The target was the archaeal sulfur reduction protein DsrE, possibly a single domain of it: MVIFSRGEDSHRVEEGLRLVAAMLGMDQPTTVVFVDDGRGILREGALTDELMRDYLTTVSDLAGLYALDASMGKSEMDPALDVTPVTADELAGMMVECKAVVAY

The starting antibody Fv, numbered sequentially along each chain, was: VH: QVQLQESGPGLVKPSETLSLTCSVSGASSNAYQLIWIRQPAGKGLEWIGRFNIIGITNYNPSLRSRVTMSVDTSKNQFSLKLTSVTAADTAVYYCARYRGRYGGKSPIDYWGQGTLVTVSS VL: DIQMTQSPATLSASVGDRVSITCRASQSSEYFFAWYQQKPGKAPKLLIYKASNLQSGVPSRFSGSGSGSEFTLTISSLQPDDFAIYYCQQRYFGILTFGQGTKVEIK

The predicted pose of the binder on its target:
């Protein structure tokens, strides 16, 4: 599992997206979750770098994306993204099933 | 009109490398998700591998040790190499592409005509 | 380990018949599912995507249904143009899997 919690640090967001892409390229099923300020990454126009938008959209396409306690309306989210809202209890259950959890 | 055209040798000797190129015409120079699929005579479709716009490749696990894919976006060309071929690799090889820039939710609706590759001594 | 079981392997039917083809995934699947038609000497043609969405230009007699691990392609009234081989296809993350195919023949 890879968790994005800090949307303001573009360097860490890029590192996280590159890690997920590498894992998916090795056929490793990877759960991707956005929490706290990281959920801001899912807004339309939030990523200005075209390459990073292509990474995020490809990760969404291959793995799907999860957002913890999303209060954001669907009209605020990038329409190209496949985002599933989850509760804290659901996220905890997902984490127990994972071999490893990494935060970005 | 988007068109895909496979090209390469029709005959390959056993133990050698099968090499194919897919050329894309009628599409923009943007990155593409390419898929290679093959079909032995009288048999079903077998997925070989998938290449996406950020360079992630996924291969059929049964073929992974022998398959390499590459892309030249400046020429709109995609290449497939399959090493150590045997008679079991004789098939029609298709190049295909997803409808959109992103492939997971989009169907595969751009198919080439296919090219027959025969592995024979 | 994901496996697809497509049935039947061969289906003999008459023009006007209602026919159904079934695919089962070895695991419950929430991922993309599609159906293709292939005629001799030609590349496959997309019929159904996302399990139930009819591709543009495909006749309305074709329909798809199912969820979880079992999916069905139905032709409500078989036409002469529909005699072909049909394949199901799913995707699990980056891995694509095709069913074994169903040949639809004239009775």
């Amino acid at each position: 599992m890879v968790i994005f919690s800090r949307g303001e640090d573009s360097h860490r967001v890029e590192e996280g997206l590159r890690l997920v892409a590498a894992m998916l390229g090795m056929d490793q099923p990877t759960t991707v979750v956005f929490v706290d300020d990281g959920r801001g990454i899912l807004r339309e126009g939030a990523l200005t770098d075209e390459l990073m938008r292509d990474y995020l959209t490809t990760v969404s396409d291959l793995a799907g994306l999860y957002a913890l306690d999303a209060s954001m309306g669907k009209s605020e989210m990038d329409p190209a993204l496949d985002v599933t809202p989850v509760t804290a209890d659901e996220l905890a259950g997902m984490m127990v099933e994972c071999k490893a959890v990494v935060a970005y | 009109q988007v068109q895909l055209q496979e090209s390469g040798p029709g005959l390959v000797k056993p133990s050698e490398t099968l090499s194919l190129t897919c050329s894309v015409s009628g599409a923009s120079s943007n990155a593409y998700q390419l898929i290679w699929i093959r079909q032995p005579a009288g048999k079903g479709l077998e997925w070989i591998g998938r290449f996406n716009i950020i360079g992630i490749t996924n291969y059929n696990p049964s073929l992974r040790s022998r398959v390499t894919m590459s892309v030249d976006t400046s020429k709109n060309q995609f290449s497939l190499k399959l090493t150590s071929v045997t008679a079991a690799d004789t098939a029609v090889y298709y190049c295909a592409r997803y409808r959109g820039r992103y492939g997971g939710k989009s169907p595969i609706d751009y198919w080439g005509q296919g090219t027959l590759v025969t592995v024979s001594s | 380990d994901i496996q697809m079981t497509q049935s039947p392997a061969t289906l003999s039917a008459s023009v006007g018949d209602r026919v159904s083809i079934t695919c089962r995934a070895s695991q419950s699947s929430e991922y993309f599912f599609a159906w293709y038609q292939q005629k001799p000497g030609k590349a496959p043609k997309l019929l159904i995507y996302k399990a139930s969405n009819l591709q543009s230009g495909v006749p309305s007699r074709f329909s798809g249904s199912g969820s979880g691990s079992e999916f069905t392609l139905t032709i409500s009234s078989l036409q002469p143009d529909d005699f072909a081989i049909y394949y199901c296809q799913q995707r699990y993350f980056g891995i694509l899997t095709f069913g074994q195919g169903t040949k639809v023949e004239i009775k």

None of these binders was made or assayed, and all structures and outcomes are computed predictions.

Round 1 combined heavy-chain K105→S with light-chain F32→K and I95→R: probably a neutral change in predicted binding. In CDR-H3, serine gave up the salt bridge K105 had made with target D82. In CDR-L3, R95 gained one with target D27, while K32 in CDR-L1 only grazed the target. Loss and gain may have cancelled, and the starting design remained the incumbent.

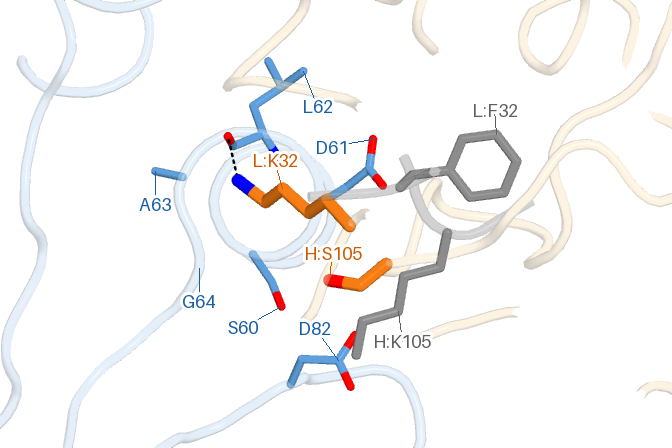
Heavy-chain K105→S and light-chain F32→K near target D61 and D82, with old side chains gray, new ones orange and target residues blue. Only one of the repeated predictions is pictured each time, with dashes for its possible hydrogen bonds; the description keeps to bonds found in a majority of the models.

Round 2's variant, heavy-chain N52→F with light-chain F32→K, was predicted to be a stronger binder than the incumbent. N52, in CDR-H2, had rested against target T58 alone, whereas phenylalanine also covered D61 and L62, plausibly because a broad ring suited that helical surface. K32 now formed a salt bridge with target D82. Nearby, heavy-chain N58 traded its hydrogen bonds to target L24 and D27 for packing against L62. Either edit could have driven the gain, and both were carried forward.

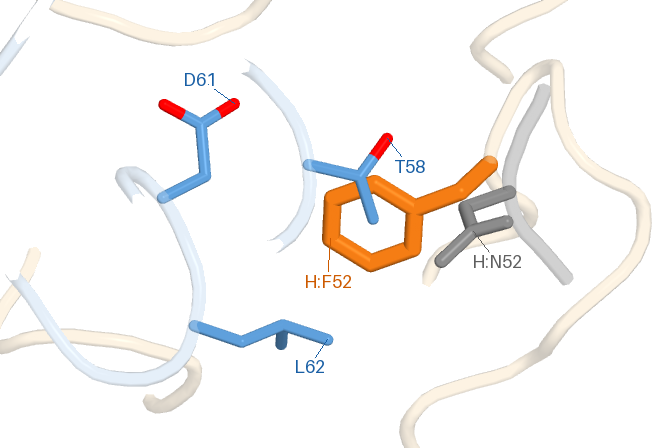
Heavy-chain N52→F beside target T58, D61 and L62.

With heavy-chain N30→S and G100→L in round 3, the modelled binder gripped the target less avidly. Position 30, in CDR-H1, made no lasting contact either way. Leucine added CDR-H3 packing against target T57 and T58, but the pose shifted and heavy-chain Y102 lost T57. The new bulk may have displaced a useful neighbour, and the incumbent stayed.

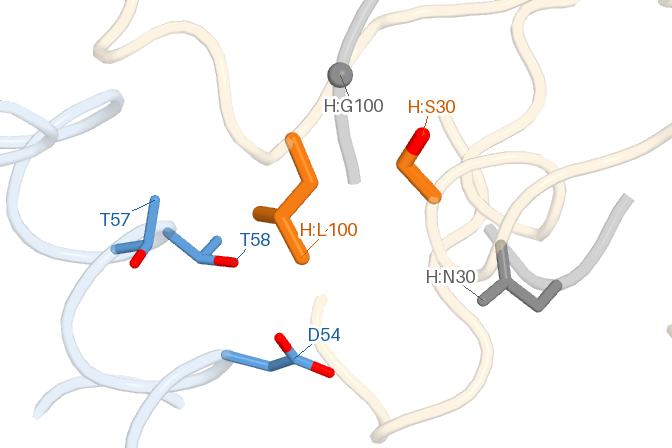
Heavy-chain G100→L and N30→S near target D54, T57 and T58, with the old binder laid onto the new pose.

Round 4 brought heavy-chain I54→V and T57→S with light-chain G94→Q, which sharply lowered affinity in silico. Valine kept the isoleucine's CDR-H2 contacts with target D54, Y55 and T58, and S57 merely brushed target G25. Q94, in CDR-L3, settled against target L62, which glycine had only skimmed. These contacts did not explain so large a fall, and the edits were dropped.

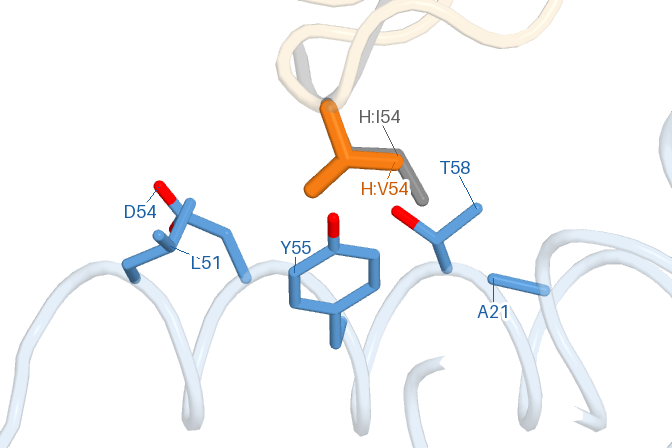
Heavy-chain I54→V beside target D54, Y55 and T58.

Round 5 made heavy-chain I56→E, Y102→H and G104→L: by prediction, probably a far worse binder. The variant could not be placed reliably on the target, so only the old contacts offered clues. I56, in CDR-H2, had lain against target G25 and T58, an uncharged patch unlikely to welcome a carboxylate. In CDR-H3, Y102 had covered target D54 and T57, and the backbone of G104 had hydrogen-bonded to D61. Any of these could have been disrupted, and the incumbent stood.

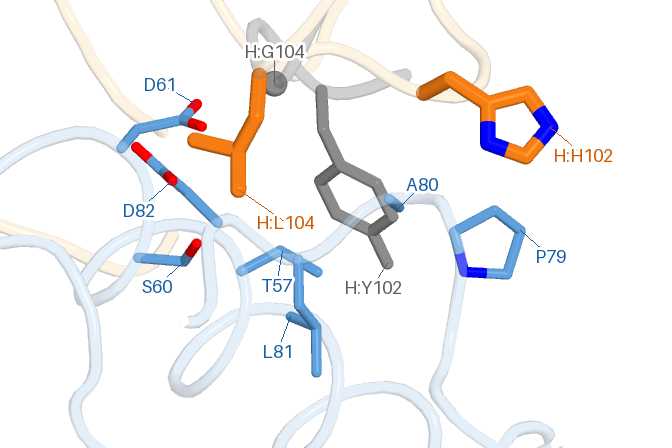
Heavy-chain Y102→H and G104→L near target T57, D61 and A80, with the variant laid onto the earlier design's pose.

Round 6's variant, heavy-chain N30→S and I53→P with light-chain E30→D, was computed to bind more strongly than the incumbent. Neither position 30 held a steady contact before or after, and proline gave up the packing of I53 against target D54. Proline may have stiffened CDR-H2 in a useful shape, but the contacts did not account for the gain. All three edits were kept.

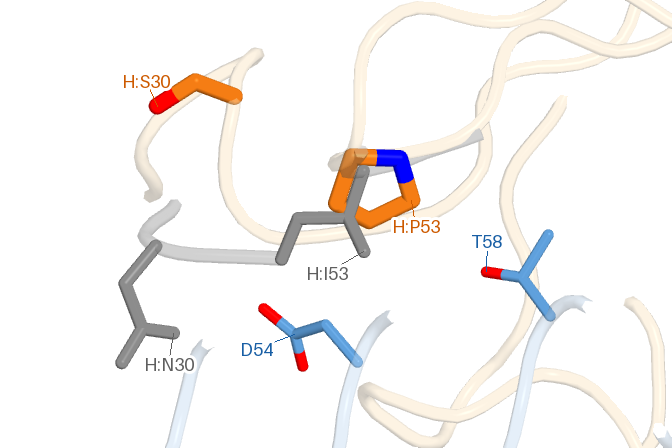
Heavy-chain I53→P and N30→S near target D54 and T58.

With heavy-chain G100→L and light-chain R91→N in round 7, the binder was expected to hold the target less tightly. R91, in CDR-L3, had engaged target D61 through packing, a salt bridge and a hydrogen bond to its backbone. The shorter, neutral asparagine offered only hydrogen bonding. L100 found no stable contact, the pose moved, and heavy-chain framework residue R64 stopped packing against target D27. The lost charge pair may have contributed, and neither edit was kept.

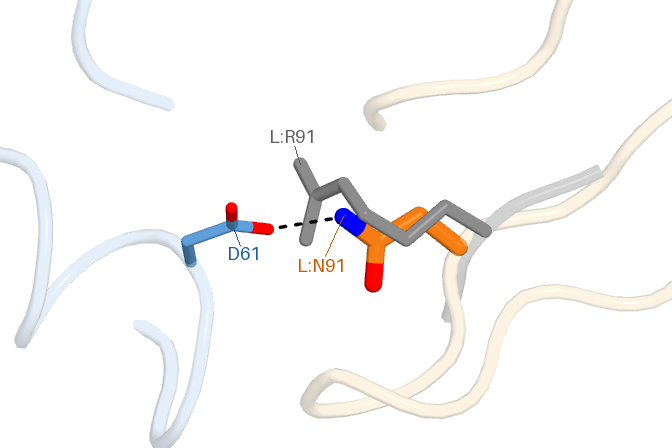
Light-chain R91→N beside target D61.

In silico, round 8's heavy-chain F52→R and I56→W with light-chain G94→A greatly reduced affinity. No dependable pose emerged. Arginine put a charge where F52 had covered target T58, D61 and L62, and tryptophan added bulk where I56 had met G25 and T58. The backbone of G94 had hydrogen-bonded to that of target D61, an approach that even a methyl group might hinder. The incumbent was unchanged.

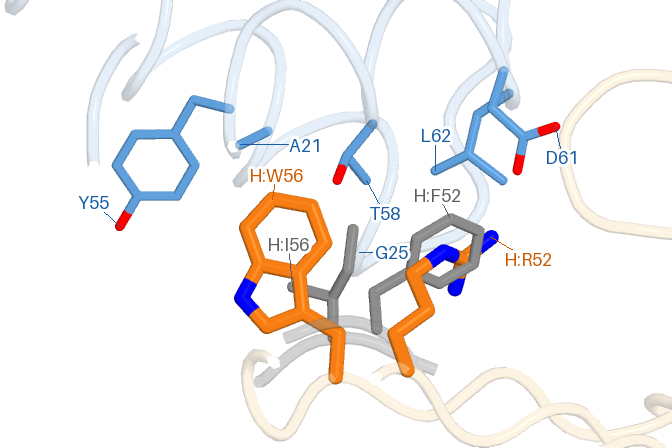
Heavy-chain I56→W and F52→R near target G25, T58, D61 and L62.

Round 9 joined heavy-chain I56→L and R101→F to light-chain Y31→L: probably a worse binder, by prediction. R101, in CDR-H3, had formed salt bridges with target E50 and D54, while phenylalanine made no steady contact, and neighbouring Y102 lost target R53. L56 kept target G25 but exchanged T58 for L62, and position 31 lost only a faint touch on target K74. Removing a cation from an acidic patch seemed the likeliest cost, and the variant was set aside.

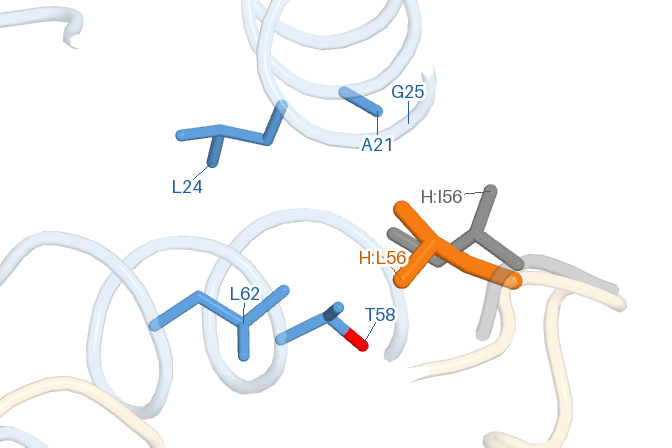
Heavy-chain I56→L among target G25, T58 and L62.

Round 10's variant, heavy-chain A31→G and G100→L with light-chain R91→N, was predicted to bind about as well as the incumbent. N91 again made only a hydrogen bond to target D61, and G31, in CDR-H1, just grazed D54. In a shifted pose, however, L100 reached target A80, heavy-chain P53 met D54, and Y102 hydrogen-bonded to the backbone of target R43. Only A31→G separated this variant from round 7, so it apparently offset that loss, perhaps by letting the binder settle differently. The incumbent held.

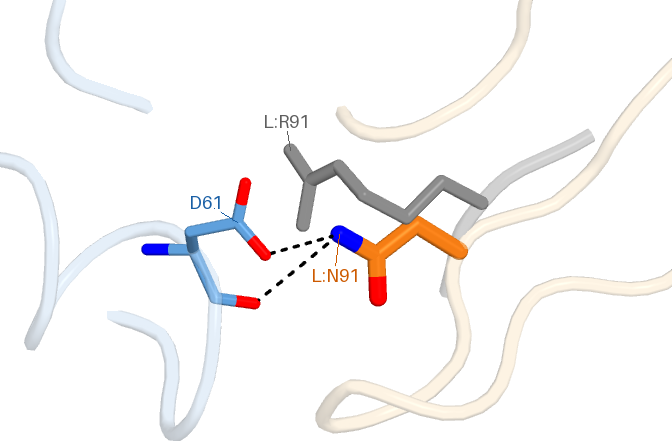
Light-chain R91→N next to target D61.

With heavy-chain I54→T and G104→R in round 11, the modelled binder held the target less avidly. Threonine retained target D54 and Y55 but lost T58, and heavy-chain I56 came away from target G25. R104 only skimmed target D61, as glycine had, and formed no salt bridge. A smaller, more polar residue at 54 may have loosened CDR-H2, and both edits were discarded.

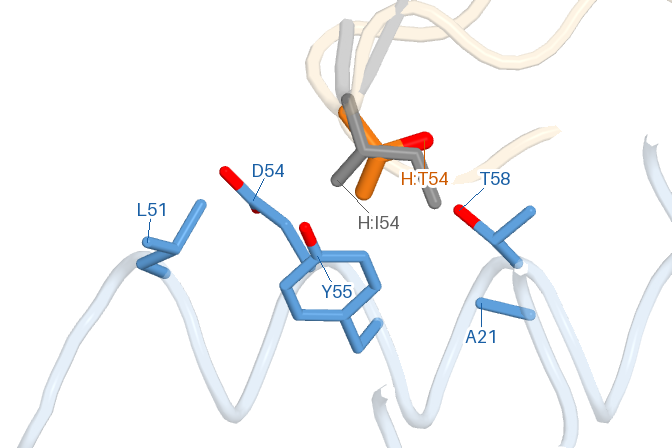
Heavy-chain I54→T facing target D54, Y55 and T58.

Round 12 introduced heavy-chain I54→P, N58→L and G104→S, which cut computed affinity steeply. The variant had no trustworthy pose. I54 had spanned target D54, Y55 and T58, N58 had leaned on L62, and G104 had scarcely met D61. Proline could have shortened the reach of position 54 and bent the loop, though its effect was not isolated. The incumbent stayed.

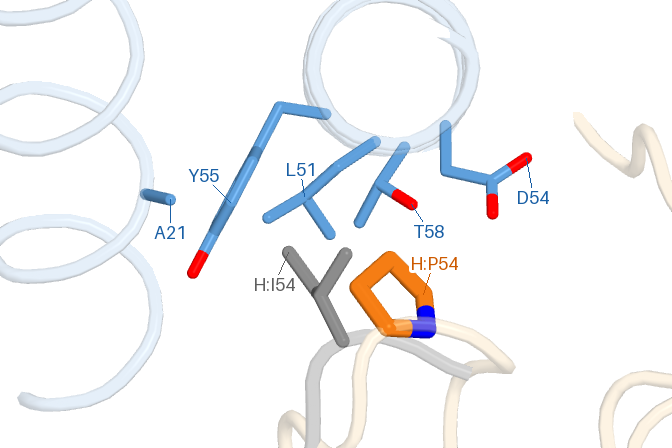
Heavy-chain I54→P near target D54, Y55 and T58.

Round 13 made heavy-chain I54→L and I56→L with light-chain F93→I: probably weaker binding, as modelled. L54 lost target T58, and L56 only brushed the surface isoleucine had packed against. In CDR-L3, I93 gave up the ring's contacts with target A63 and G64. A new hydrogen bond from light-chain Y31 to target D82 did not compensate. Since leucine and isoleucine differ only in branching, shape seemed to matter as well as hydrophobicity. None of the edits was retained.

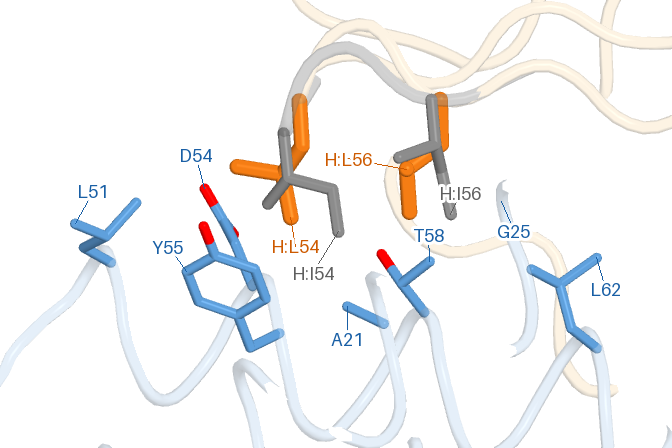
Heavy-chain I54→L and I56→L against target G25, D54, Y55 and T58.

Round 14's variant, heavy-chain F52→L and I56→K with light-chain F93→Y, was predicted to be a much weaker binder than the incumbent. It could not be docked with confidence. Leucine removed the ring over target T58, D61 and L62, lysine brought charge to G25 and T58, and tyrosine added a hydroxyl near A63 and G64. As in rounds 5 and 8, a charged or bulky residue at 56 accompanied the loss of a reliable pose, always with other edits present. The incumbent remained.

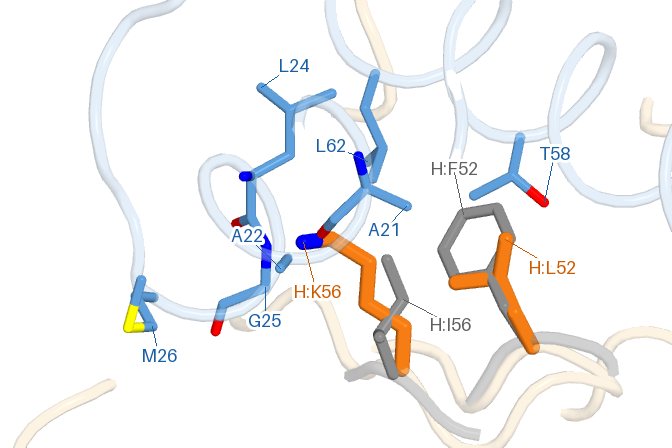
Heavy-chain I56→K and F52→L near target G25, T58 and L62, with the variant laid onto the earlier design's pose.

With heavy-chain N58→D and G103→D in round 15, the binder was expected to bind far less avidly. D58 still lay against target L62, and D103, in CDR-H3, reached A80 where glycine had only brushed D61. Heavy-chain R64 lost its packing on target D27. These modest changes hardly explained the fall, but repulsion from target D27, D61 and D82 might have. Both edits were dropped.

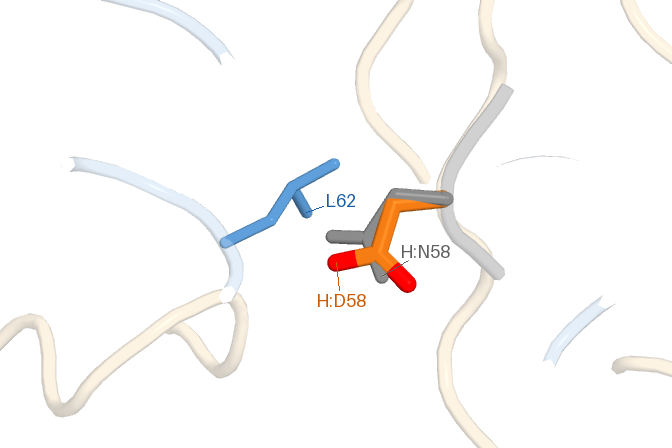
Heavy-chain N58→D beside target L62.

In silico, round 16's heavy-chain G104→N with light-chain Y31→D and F93→K raised affinity. K93 replaced packing against target A63 and G64 with a hydrogen bond to the A63 backbone. N104 lightly touched target P79 and A80 instead of D61, and D31 made no steady contact. Lysine may have suited an exposed backbone carbonyl, although no edit was tested alone. All three passed into the new incumbent.

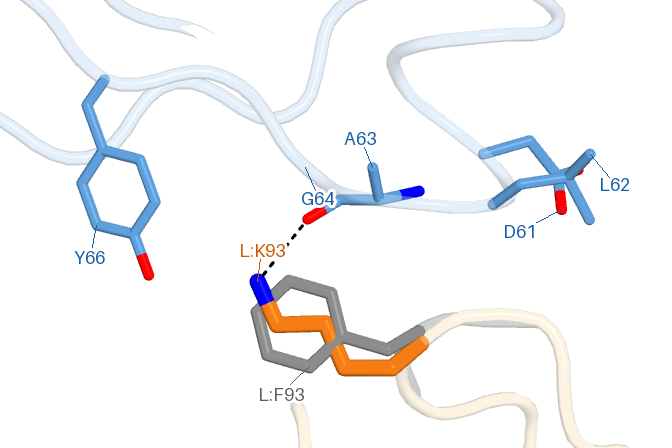
Light-chain F93→K beside target L62, A63 and G64.

That design was the best overall, with a confidently modelled interface and much better predicted binding than the start. It carried heavy-chain N30→S, N52→F, I53→P and G104→N, and light-chain E30→D, Y31→D, F32→K and F93→K.

Its sequence was: VH: QVQLQESGPGLVKPSETLSLTCSVSGASSSAYQLIWIRQPAGKGLEWIGRFFPIGITNYNPSLRSRVTMSVDTSKNQFSLKLTSVTAADTAVYYCARYRGRYGNKSPIDYWGQGTLVTVSS VL: DIQMTQSPATLSASVGDRVSITCRASQSSDDKFAWYQQKPGKAPKLLIYKASNLQSGVPSRFSGSGSGSEFTLTISSLQPDDFAIYYCQQRYKGILTFGQGTKVEIK

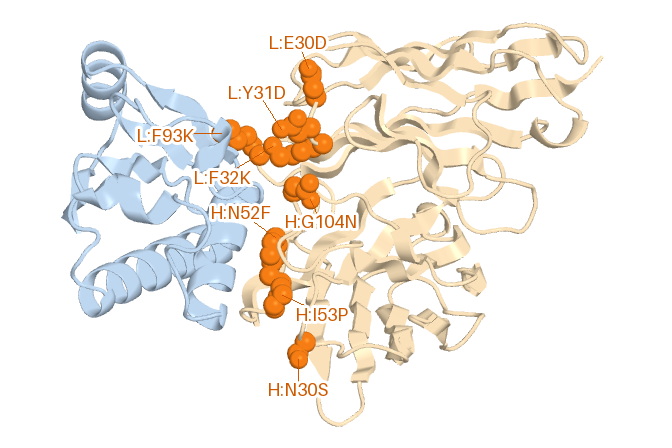
The whole final complex, with the target pale blue, the binder pale orange and side chains that differ from the start as orange spheres.

The predictions favored a well-fitted hydrophobic CDR-H2 on the target's helices: heavy-chain F52 over T58, D61 and L62, I54 on D54, Y55 and T58, and I56 on G25 and T58. Heavy-chain Y102 extended that cover to target R53 and T57.

Around this core, they favored cations facing the target's acids. Heavy-chain R50 and light-chain R91 paired with target D61, heavy-chain R101 with E50 and D54, heavy-chain R64 with D27, and light-chain K32 with D82. Hydrogen bonds completed the interface, from heavy-chain Q33 and the light-chain G94 backbone to target D61, and from heavy-chain K105 and light-chain K93 to the backbones of L81 and A63.

The predictions disfavored variants that replaced heavy-chain F52, I54, I56 or R101, enlarged light-chain G94, or added acid at heavy-chain 58 and 103. Because those edits came in groups, each warning was an inference. Even conservative swaps of the two isoleucines appeared only in designs predicted to bind more weakly.